Interviewer: The target is Response regulator receiver domain-containing protein from Ekhidna: MSESKPSLIYLDDEEINLILFREMFKNDFDIFTTTSPHDAIDYVKSNNLDFILTDQLMPIMTGVEFLKELRDGEVAPDSMKVIISGFTQEGEVDSALETKLIDSFVSKPWSYQNLKELLLSRV

The starting nanobody, numbered sequentially along its chain, is: EVQLVESGGRLVRTGGSLRLSCAASGLTSSNDSWSWFRQAPGKEREVVADINPGEGSAWHADFVKGRFTISRDNAKNTVYLQMNSLKPEDTAVYYCARLSSTPRRDPVHWGQGTQVTVSS

The two are predicted to dock like this:
């Protein structure tokens, strides 16, 4: 088991989502969670991550806006980008999929098995 | 406003069983997910189990797998935690929480908790 756990960040302004995600997936990934988009940007700049997961609707910036800032700064170009959001989704996320800003969209509440399989298929 | 009331916690002996209930009042959605958390004195709150909409969408933490079972009754707006083979380390205040399926309309709601005490 030579450091084979993939690394992941999950940004969501709702702390209970972060607690739940961490506990569900702690055996599958090395996980960093944060409620702060600015802390997330700093962490992504300082760490090589396999996966970047973000909520879409957040108070300071949306998930799409967060990912655009990474792209504009040429940060983490090889990381898989996923938006995890509630069932209401509209053009901004669809455009992000079409332009390859994100690789996938996942509806909340997530399925443990389906989300695990989605992410680990990129191994 | 959604309010959550946990019940069923009491003193039981090691090896015993207990069923916790969490009744919700107010507007909820069948698409919400529900969790049980617990917190022992001086320890961090930890998730015990979660249940998503749909059939068979239950998840249980490793430390309770095989012993605890989460279930829901949408008609009654109630979530349950069946606790079997209880151990002293299961002693904690147990909380339920609702995670809304809609973005940010409601804050996360916690109940007051229900005390489970497992004696040797």
């Amino acid at each position: 088991m030579s450091e084979s756990k993939p690394s992941l960040i999950y940004l969501d302004d709702e702390e209970i989502n972060l607690i739940l995600f961490r506990e569900m997936f702690k055996n599958d990934f090395d996980i960093f969670t944060t409620t702060s988009p600015h802390d997330a940007i700093d962490y992504v700049k300082s760490n090589n991550l396999d996966f970047i997961l973000t909520d879409q609707l957040m108070p300071i910036m949306t998930g799409v806006e967060f990912l655009k800032e990474l792209r504009d700064g040429e940060v983490a170009p090889d990381s898989m980008k996923v938006i995890i959001s509630g069932f209401t989704q509209e053009g901004e996320v669809d455009s992000a999929l079409e332009t390859k800003l994100i690789d996938s969209f996942v509806s909340k509440p997530w399925s443990y098995q389906n989300l695990k399989e989605l992410l680990l298929s990129r191994v | 406003e959604v309010q959550l009331v946990e019940s069923g916690g009491r003193l039981v002996r090691t090896g015993g069983s207990l069923r916790l209930s969490c009744a919700a009042s107010g507007l909820t959605s069948s698409n919400d997910s529900w969790s049980w958390f617990r917190q022992a004195p001086g320890k961090e709150r930890e998730v015990v189990a979660d249940i998503n909409p749909g059939e068979g969408s239950a998840w249980h933490a490793d430390f309770v797998k095989g012993r605890f079972t989460i279930s829901r009754d949408n008609a009654k707006n109630t979530v349950y935690l069946q606790m079997n083979s209880l151990k002293p380390e299961d002693t904690a205040v147990y909380y339920c929480a609702r995670l809304s399926s809609t973005p940010r309309r409601d804050p996360v709601h916690w109940g007051q908790g229900t005390q489970v005490t497992v004696s040797s």

Designer: Every structure and binding effect here is computed rather than measured.

Interviewer: Which way does affinity move with N31K?

Designer: It is predicted to stay put, so the baseline stands. In the binder's CDR1, asparagine and lysine alike only graze target Pro109.

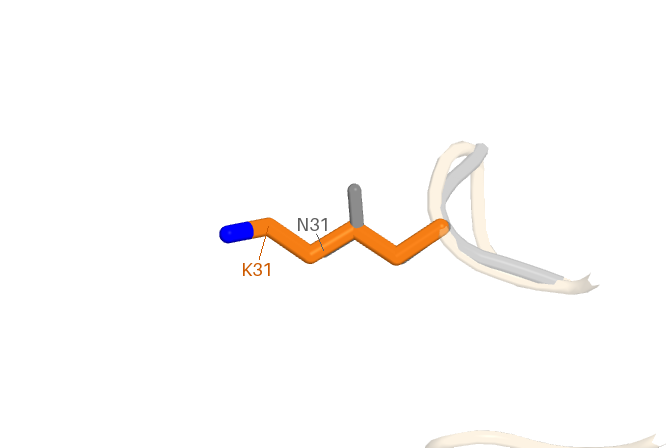
N31K, with no target residue near enough to draw; close-ups show old side chains gray, new ones orange and target residues blue. Only one of the repeated predictions is pictured each time, with dashes for its possible hydrogen bonds; the description keeps to bonds found in a majority of the models.

Interviewer: Does W59L lose affinity?

Designer: Yes, the predicted loss is large. Trp59 in CDR2 rests against target helix residues Glu23 and Met24. With leucine, the binder cannot be placed reliably, suggesting that this patch needs the broad indole ring.

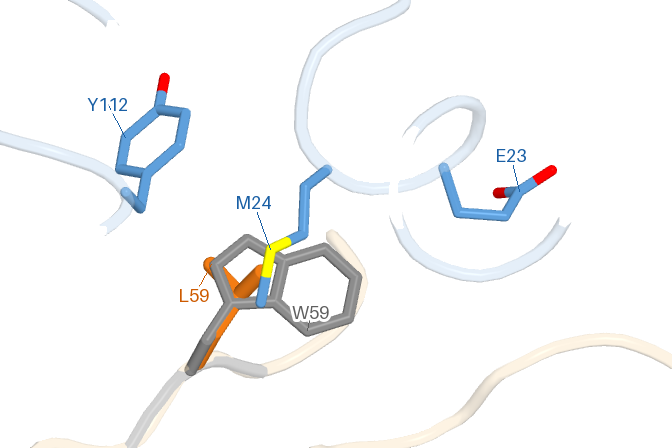
W59L overlaid on the baseline pose, with target Glu23, Met24 and Tyr112.

Interviewer: Where does P53Y stand against the baseline?

Designer: About level in predicted binding, so it is not kept. Pro53 in CDR2 leans on target Pro109, while tyrosine makes no lasting contact. That interaction seems dispensable.

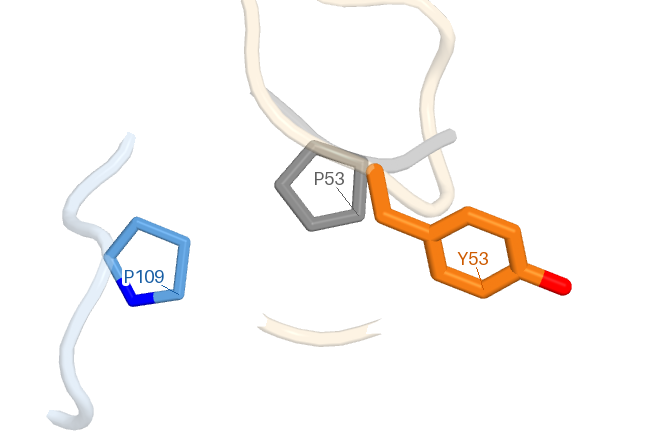
P53Y beside target Pro109.

Interviewer: Does D50T help or hurt?

Designer: Neither, as modelled, so Asp50 stays. This CDR2 residue touches target Leu20 and Met24, whereas threonine reaches only Leu20. Removing a charge beside hydrophobic residues may offset the lost contact.

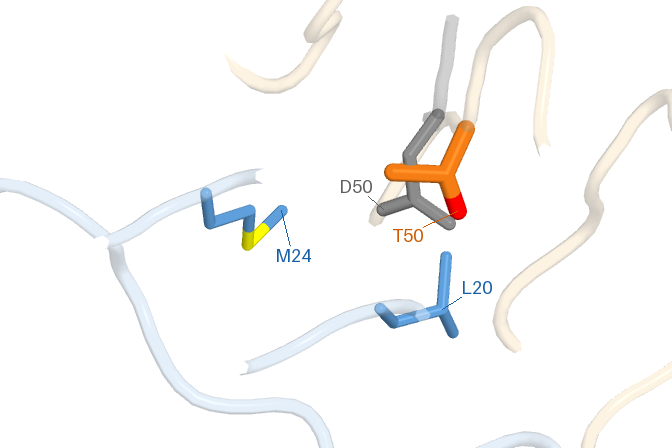
D50T with target Leu20 and Met24.

Interviewer: Where does D32A take affinity?

Designer: Upward in the prediction, making this design the baseline. Asp32 in CDR1 has no stable partner on the target, and alanine merely brushes target Pro109. So faint a contact explains little, though shedding the charge may help.

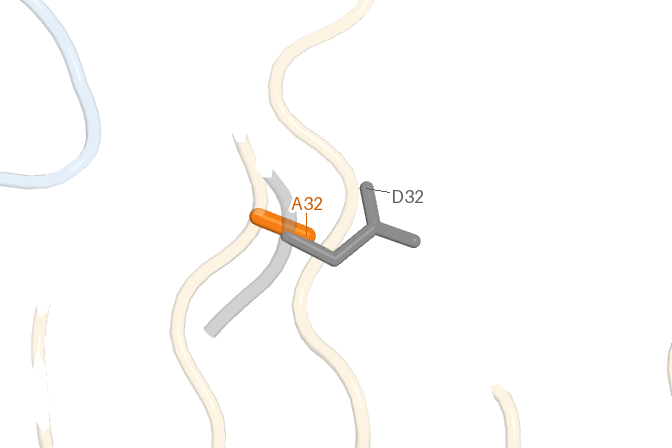
D32A, with no target residue in drawing range.

Interviewer: Does N52F cost affinity?

Designer: Yes, predicted affinity falls. Asn52 in CDR2 hydrogen-bonds to the backbone of target Trp110. Phenylalanine lies against target Pro109, Trp110 and Ser111 but cannot make that bond, and binder Val108 loses target Glu14. The added packing apparently fails to compensate.

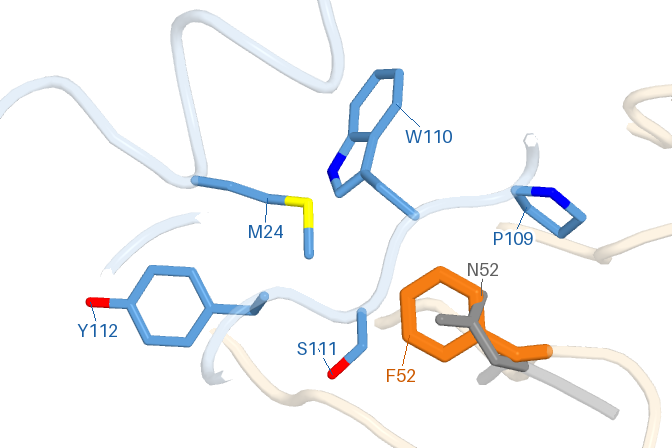
N52F with target Met24 and Pro109 through Tyr112.

Interviewer: How does S33G compare with the baseline?

Designer: Far behind in predicted binding. Ser33 in CDR1 sits against target Pro109, a contact glycine gives up. Binder Ser101 picks up that proline, but binder Trp59 loses target Tyr112. Glycine may both leave a gap and loosen the loop.

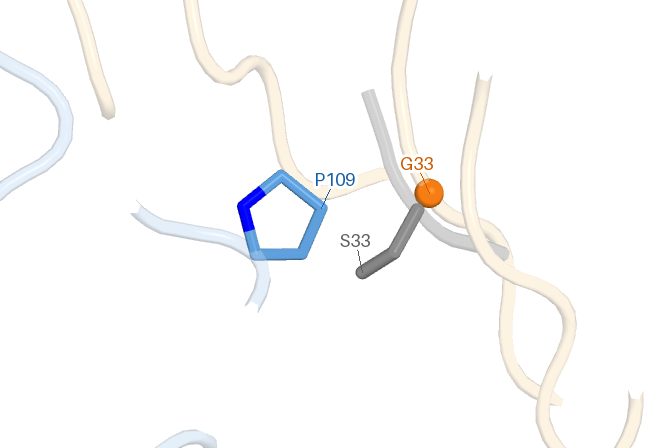
S33G beside target Pro109.

Interviewer: Does W34Y/E55D help or hurt?

Designer: It helps predicted binding, and both substitutions join the baseline. Position 34 in CDR1 makes no steady target contact either way. In CDR2, Asp55 hydrogen-bonds to target Ser111, where the longer glutamate has no regular partner. Binder Asn52 gains a bond to the backbone of target Pro109, while framework Phe37 loses target Ile16. The new bonds plausibly explain the gain, but neither substitution is tested alone.

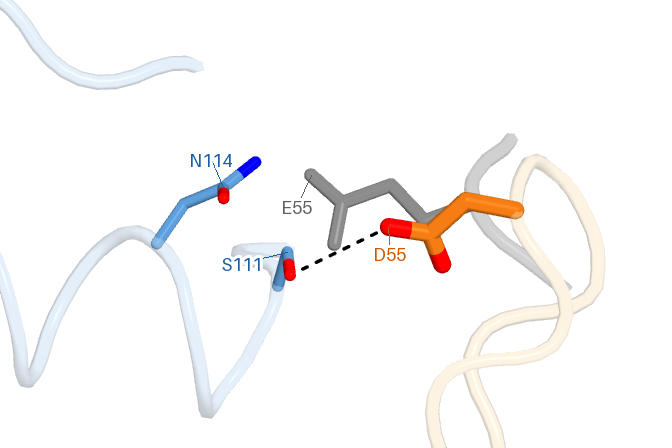
E55D with target Ser111 and Asn114.

Interviewer: Which direction does affinity go with S33D?

Designer: Sharply downward, by prediction. Aspartate touches target Pro109 as serine does, and binder Ser101 gains target Lys108. However, CDR3's Asp106 loses its contact with target Glu14 and its hydrogen bond to Asn17, while also leaving the like-charged Asp12. Taken with glycine, this suggests position 33 needs a small, uncharged side chain.

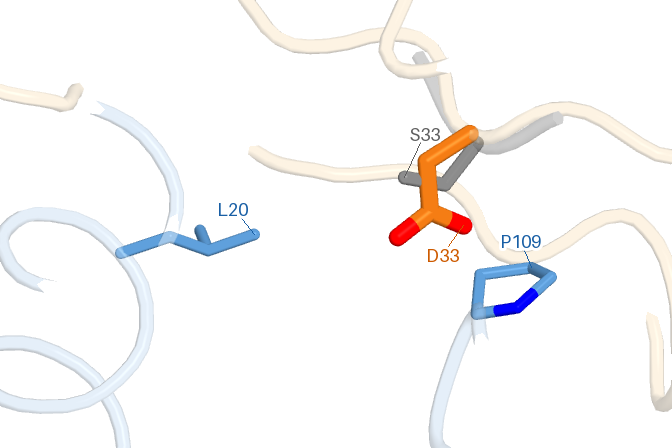
S33D with target Leu20 and Pro109.

Interviewer: Does D50W/W59H lose affinity?

Designer: Yes, a large loss is predicted. In the baseline, these CDR2 residues together cover target Leu20, Glu23, Met24 and Tyr112; the variant has no dependable binding arrangement. Crowding at 50 or the smaller ring at 59 could be responsible.

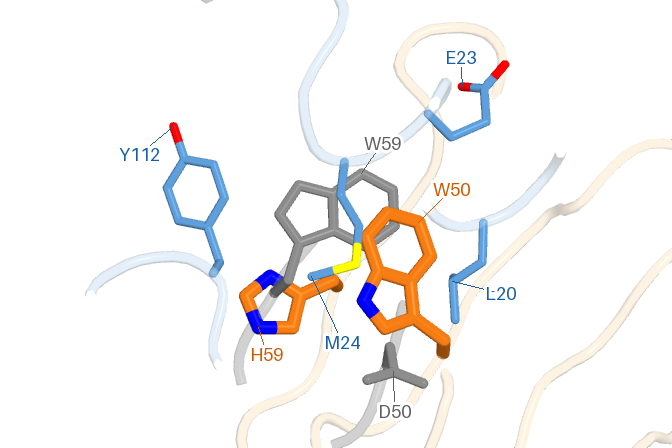
D50W/W59H with target Leu20, Glu23, Met24 and Tyr112.

Interviewer: Where does R104S/D106S stand?

Designer: Far behind the baseline, as computed. In CDR3, Arg104 only skims target Leu57, but Asp106 forms a salt bridge with target Lys108, hydrogen-bonds to Asn17 and touches Glu14, despite lying near the target's Asp12 and Asp55. Neither serine holds a contact. Binder Phe37 regains target Ile16, and binder Val108 loses Glu14. Losing Asp106 seems the likelier cause, though the pair cannot be separated.

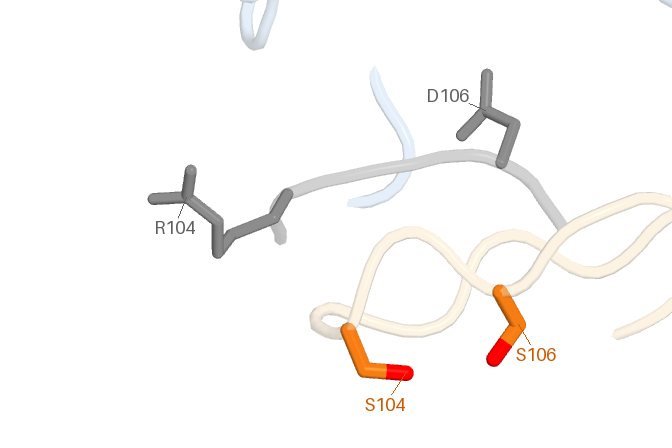
R104S/D106S, with the earlier binder overlaid on the new pose and no target residue near enough to draw.

Interviewer: Is W59Y/P103W a help or a hindrance?

Designer: A major hindrance to predicted binding. Binder Trp59 covers target Glu23, Met24 and Tyr112, and CDR3's Pro103 meets target Phe87. The variant's placement is too uncertain to read contacts from. Tyrosine may cover too little, or the new tryptophan may not fit.

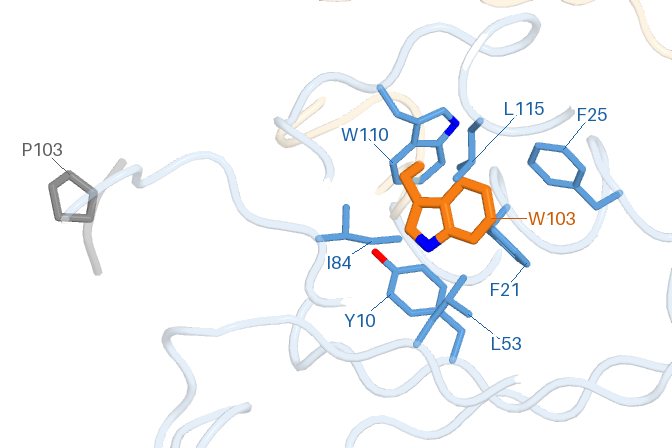
P103W overlaid on the baseline pose, with target residues including Phe21, Phe25, Ile84 and Trp110.

Interviewer: How does affinity move with S57R?

Designer: Steeply down, in the prediction. Ser57 in CDR2 lightly touches target Ser111, Tyr112 and Gln113. With arginine, no trustworthy complex emerges, perhaps because a long, charged side chain has no room there.

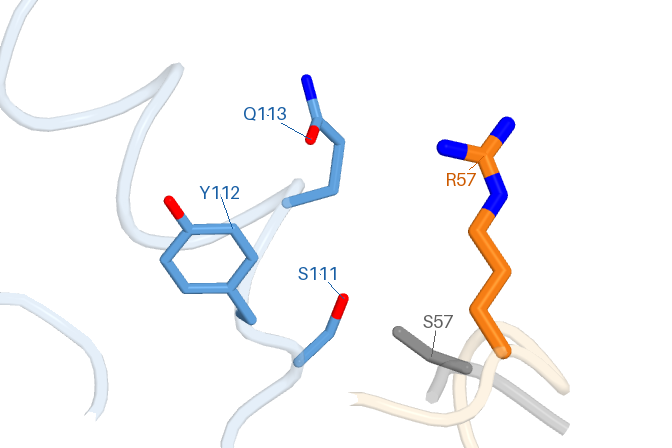
S57R with target Ser111, Tyr112 and Gln113.

Interviewer: Does P53V lose affinity?

Designer: No, it gains predicted affinity and becomes the baseline. In this background, neither proline nor valine steadily touches the target. Yet binder Ser57 gains hydrogen bonds to the backbone of target Tyr112 and Gln113, and binder Phe37 recovers target Ile16, although binder Asp106 and Val108 lose target Glu14. Valine may let CDR2 settle differently. Since tyrosine is neutral in the starting design, simply removing proline may not suffice.

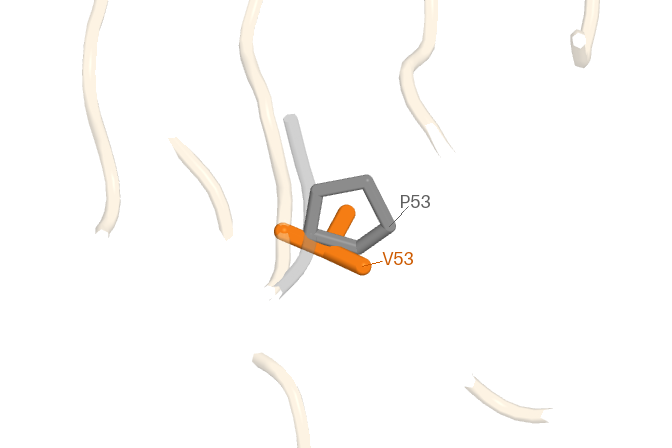
P53V, with no target residue close enough to show.

Interviewer: Where does A32F/S101I rank against the baseline?

Designer: Far behind in expected binding. Phenylalanine, like alanine, only grazes target Pro109. In CDR3, Ser101 skims target Gly86, Phe87 and Lys108, while isoleucine presses on Gly86. Binder Val108 regains target Glu14, but CDR2 suffers: Asn52 and Asp55 lose target Ser111, and Ser57 loses its bond to target Tyr112. Bulk at either position may shift the binder.

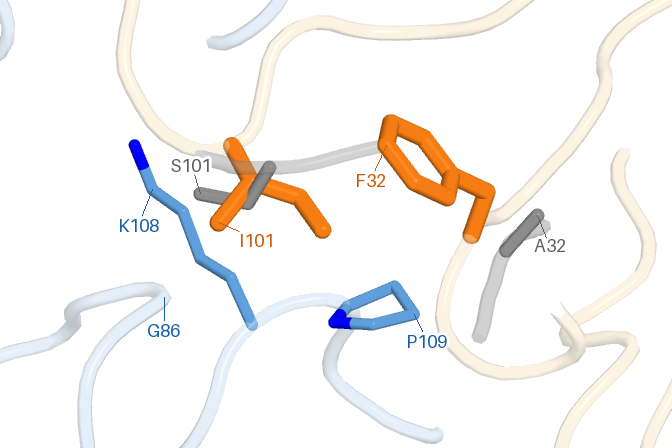
A32F/S101I with target Gly86, Lys108 and Pro109.

Interviewer: Does D55G help or hurt?

Designer: It hurts predicted binding badly. Glycine removes the CDR2 side chain that hydrogen-bonds to target Ser111, and the binder's position becomes uncertain. This supports a role for that bond, though extra flexibility could also matter.

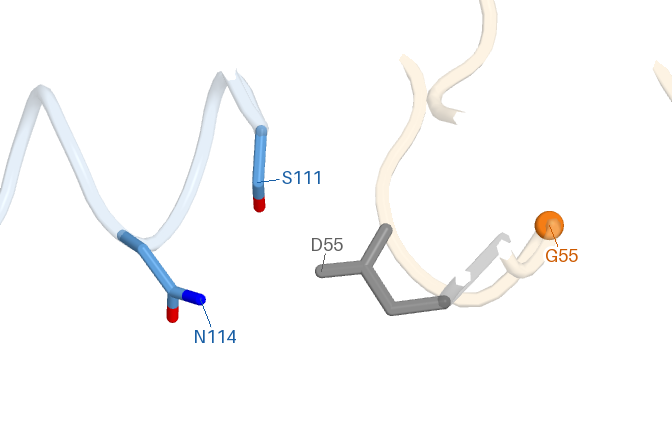
D55G overlaid on the baseline pose, with target Ser111 and Asn114.

Interviewer: Which way does S101R move affinity?

Designer: Downward, as modelled. Where serine makes only glancing contact, arginine hydrogen-bonds to the backbone of target Gly86 and Lys108. However, binder Ser57 loses its bond to target Tyr112, and binder Asp106 loses its bond to target Asn17 while moving clear of Asp12. The local gains seem to cost more elsewhere.

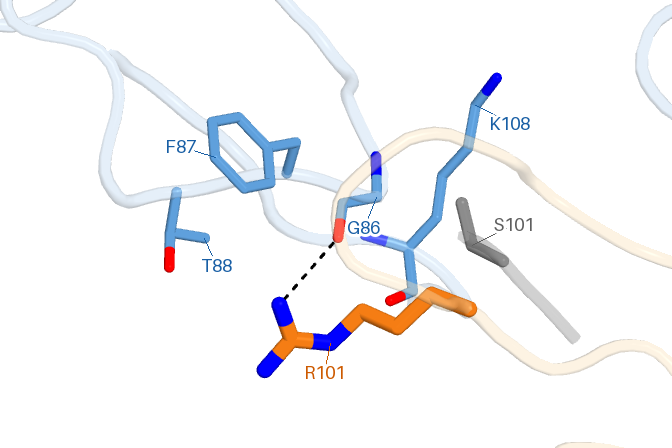
S101R with target Gly86, Phe87, Thr88 and Lys108.

Interviewer: Which design is best overall?

Designer: D32A/W34Y/P53V/E55D, which has a confidently modelled interface and is predicted to bind far better than the start: EVQLVESGGRLVRTGGSLRLSCAASGLTSSNASYSWFRQAPGKEREVVADINVGDGSAWHADFVKGRFTISRDNAKNTVYLQMNSLKPEDTAVYYCARLSSTPRRDPVHWGQGTQVTVSS

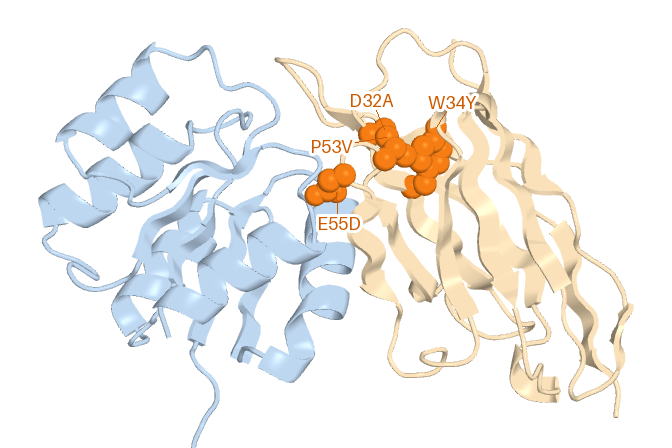
The final complex, with the target pale blue, the binder pale orange and the substituted side chains as orange spheres.

Interviewer: What does this target want from a binder?

Designer: The predictions favor short polar side chains along the target's Pro109 to Gln113 stretch. Binder Ser33 rests on Pro109, while binder Asn52 bonds to the backbone of Pro109 and Trp110, Asp55 to Ser111, and Ser57 to the backbone of Tyr112 and Gln113. Binder Ala32 and Val53 appear to help indirectly.

They also favor broad packing on the target helix: binder Trp59 over Glu23 and Met24, Val47 against Leu20 and Glu23, and the binder's Phe37, Leu99, Val108 and Trp110 around Ile16. In CDR3, Pro103 meets target Phe87, and acidic Asp106 pairs with target Lys108 and Asn17.

On the binder, they disfavor shrinking Trp59, glycine at 33 or 55, aspartate at 33, removing Arg104 and Asp106 together, and bulky replacements at 52, 57 or 101, even those that add contacts of their own.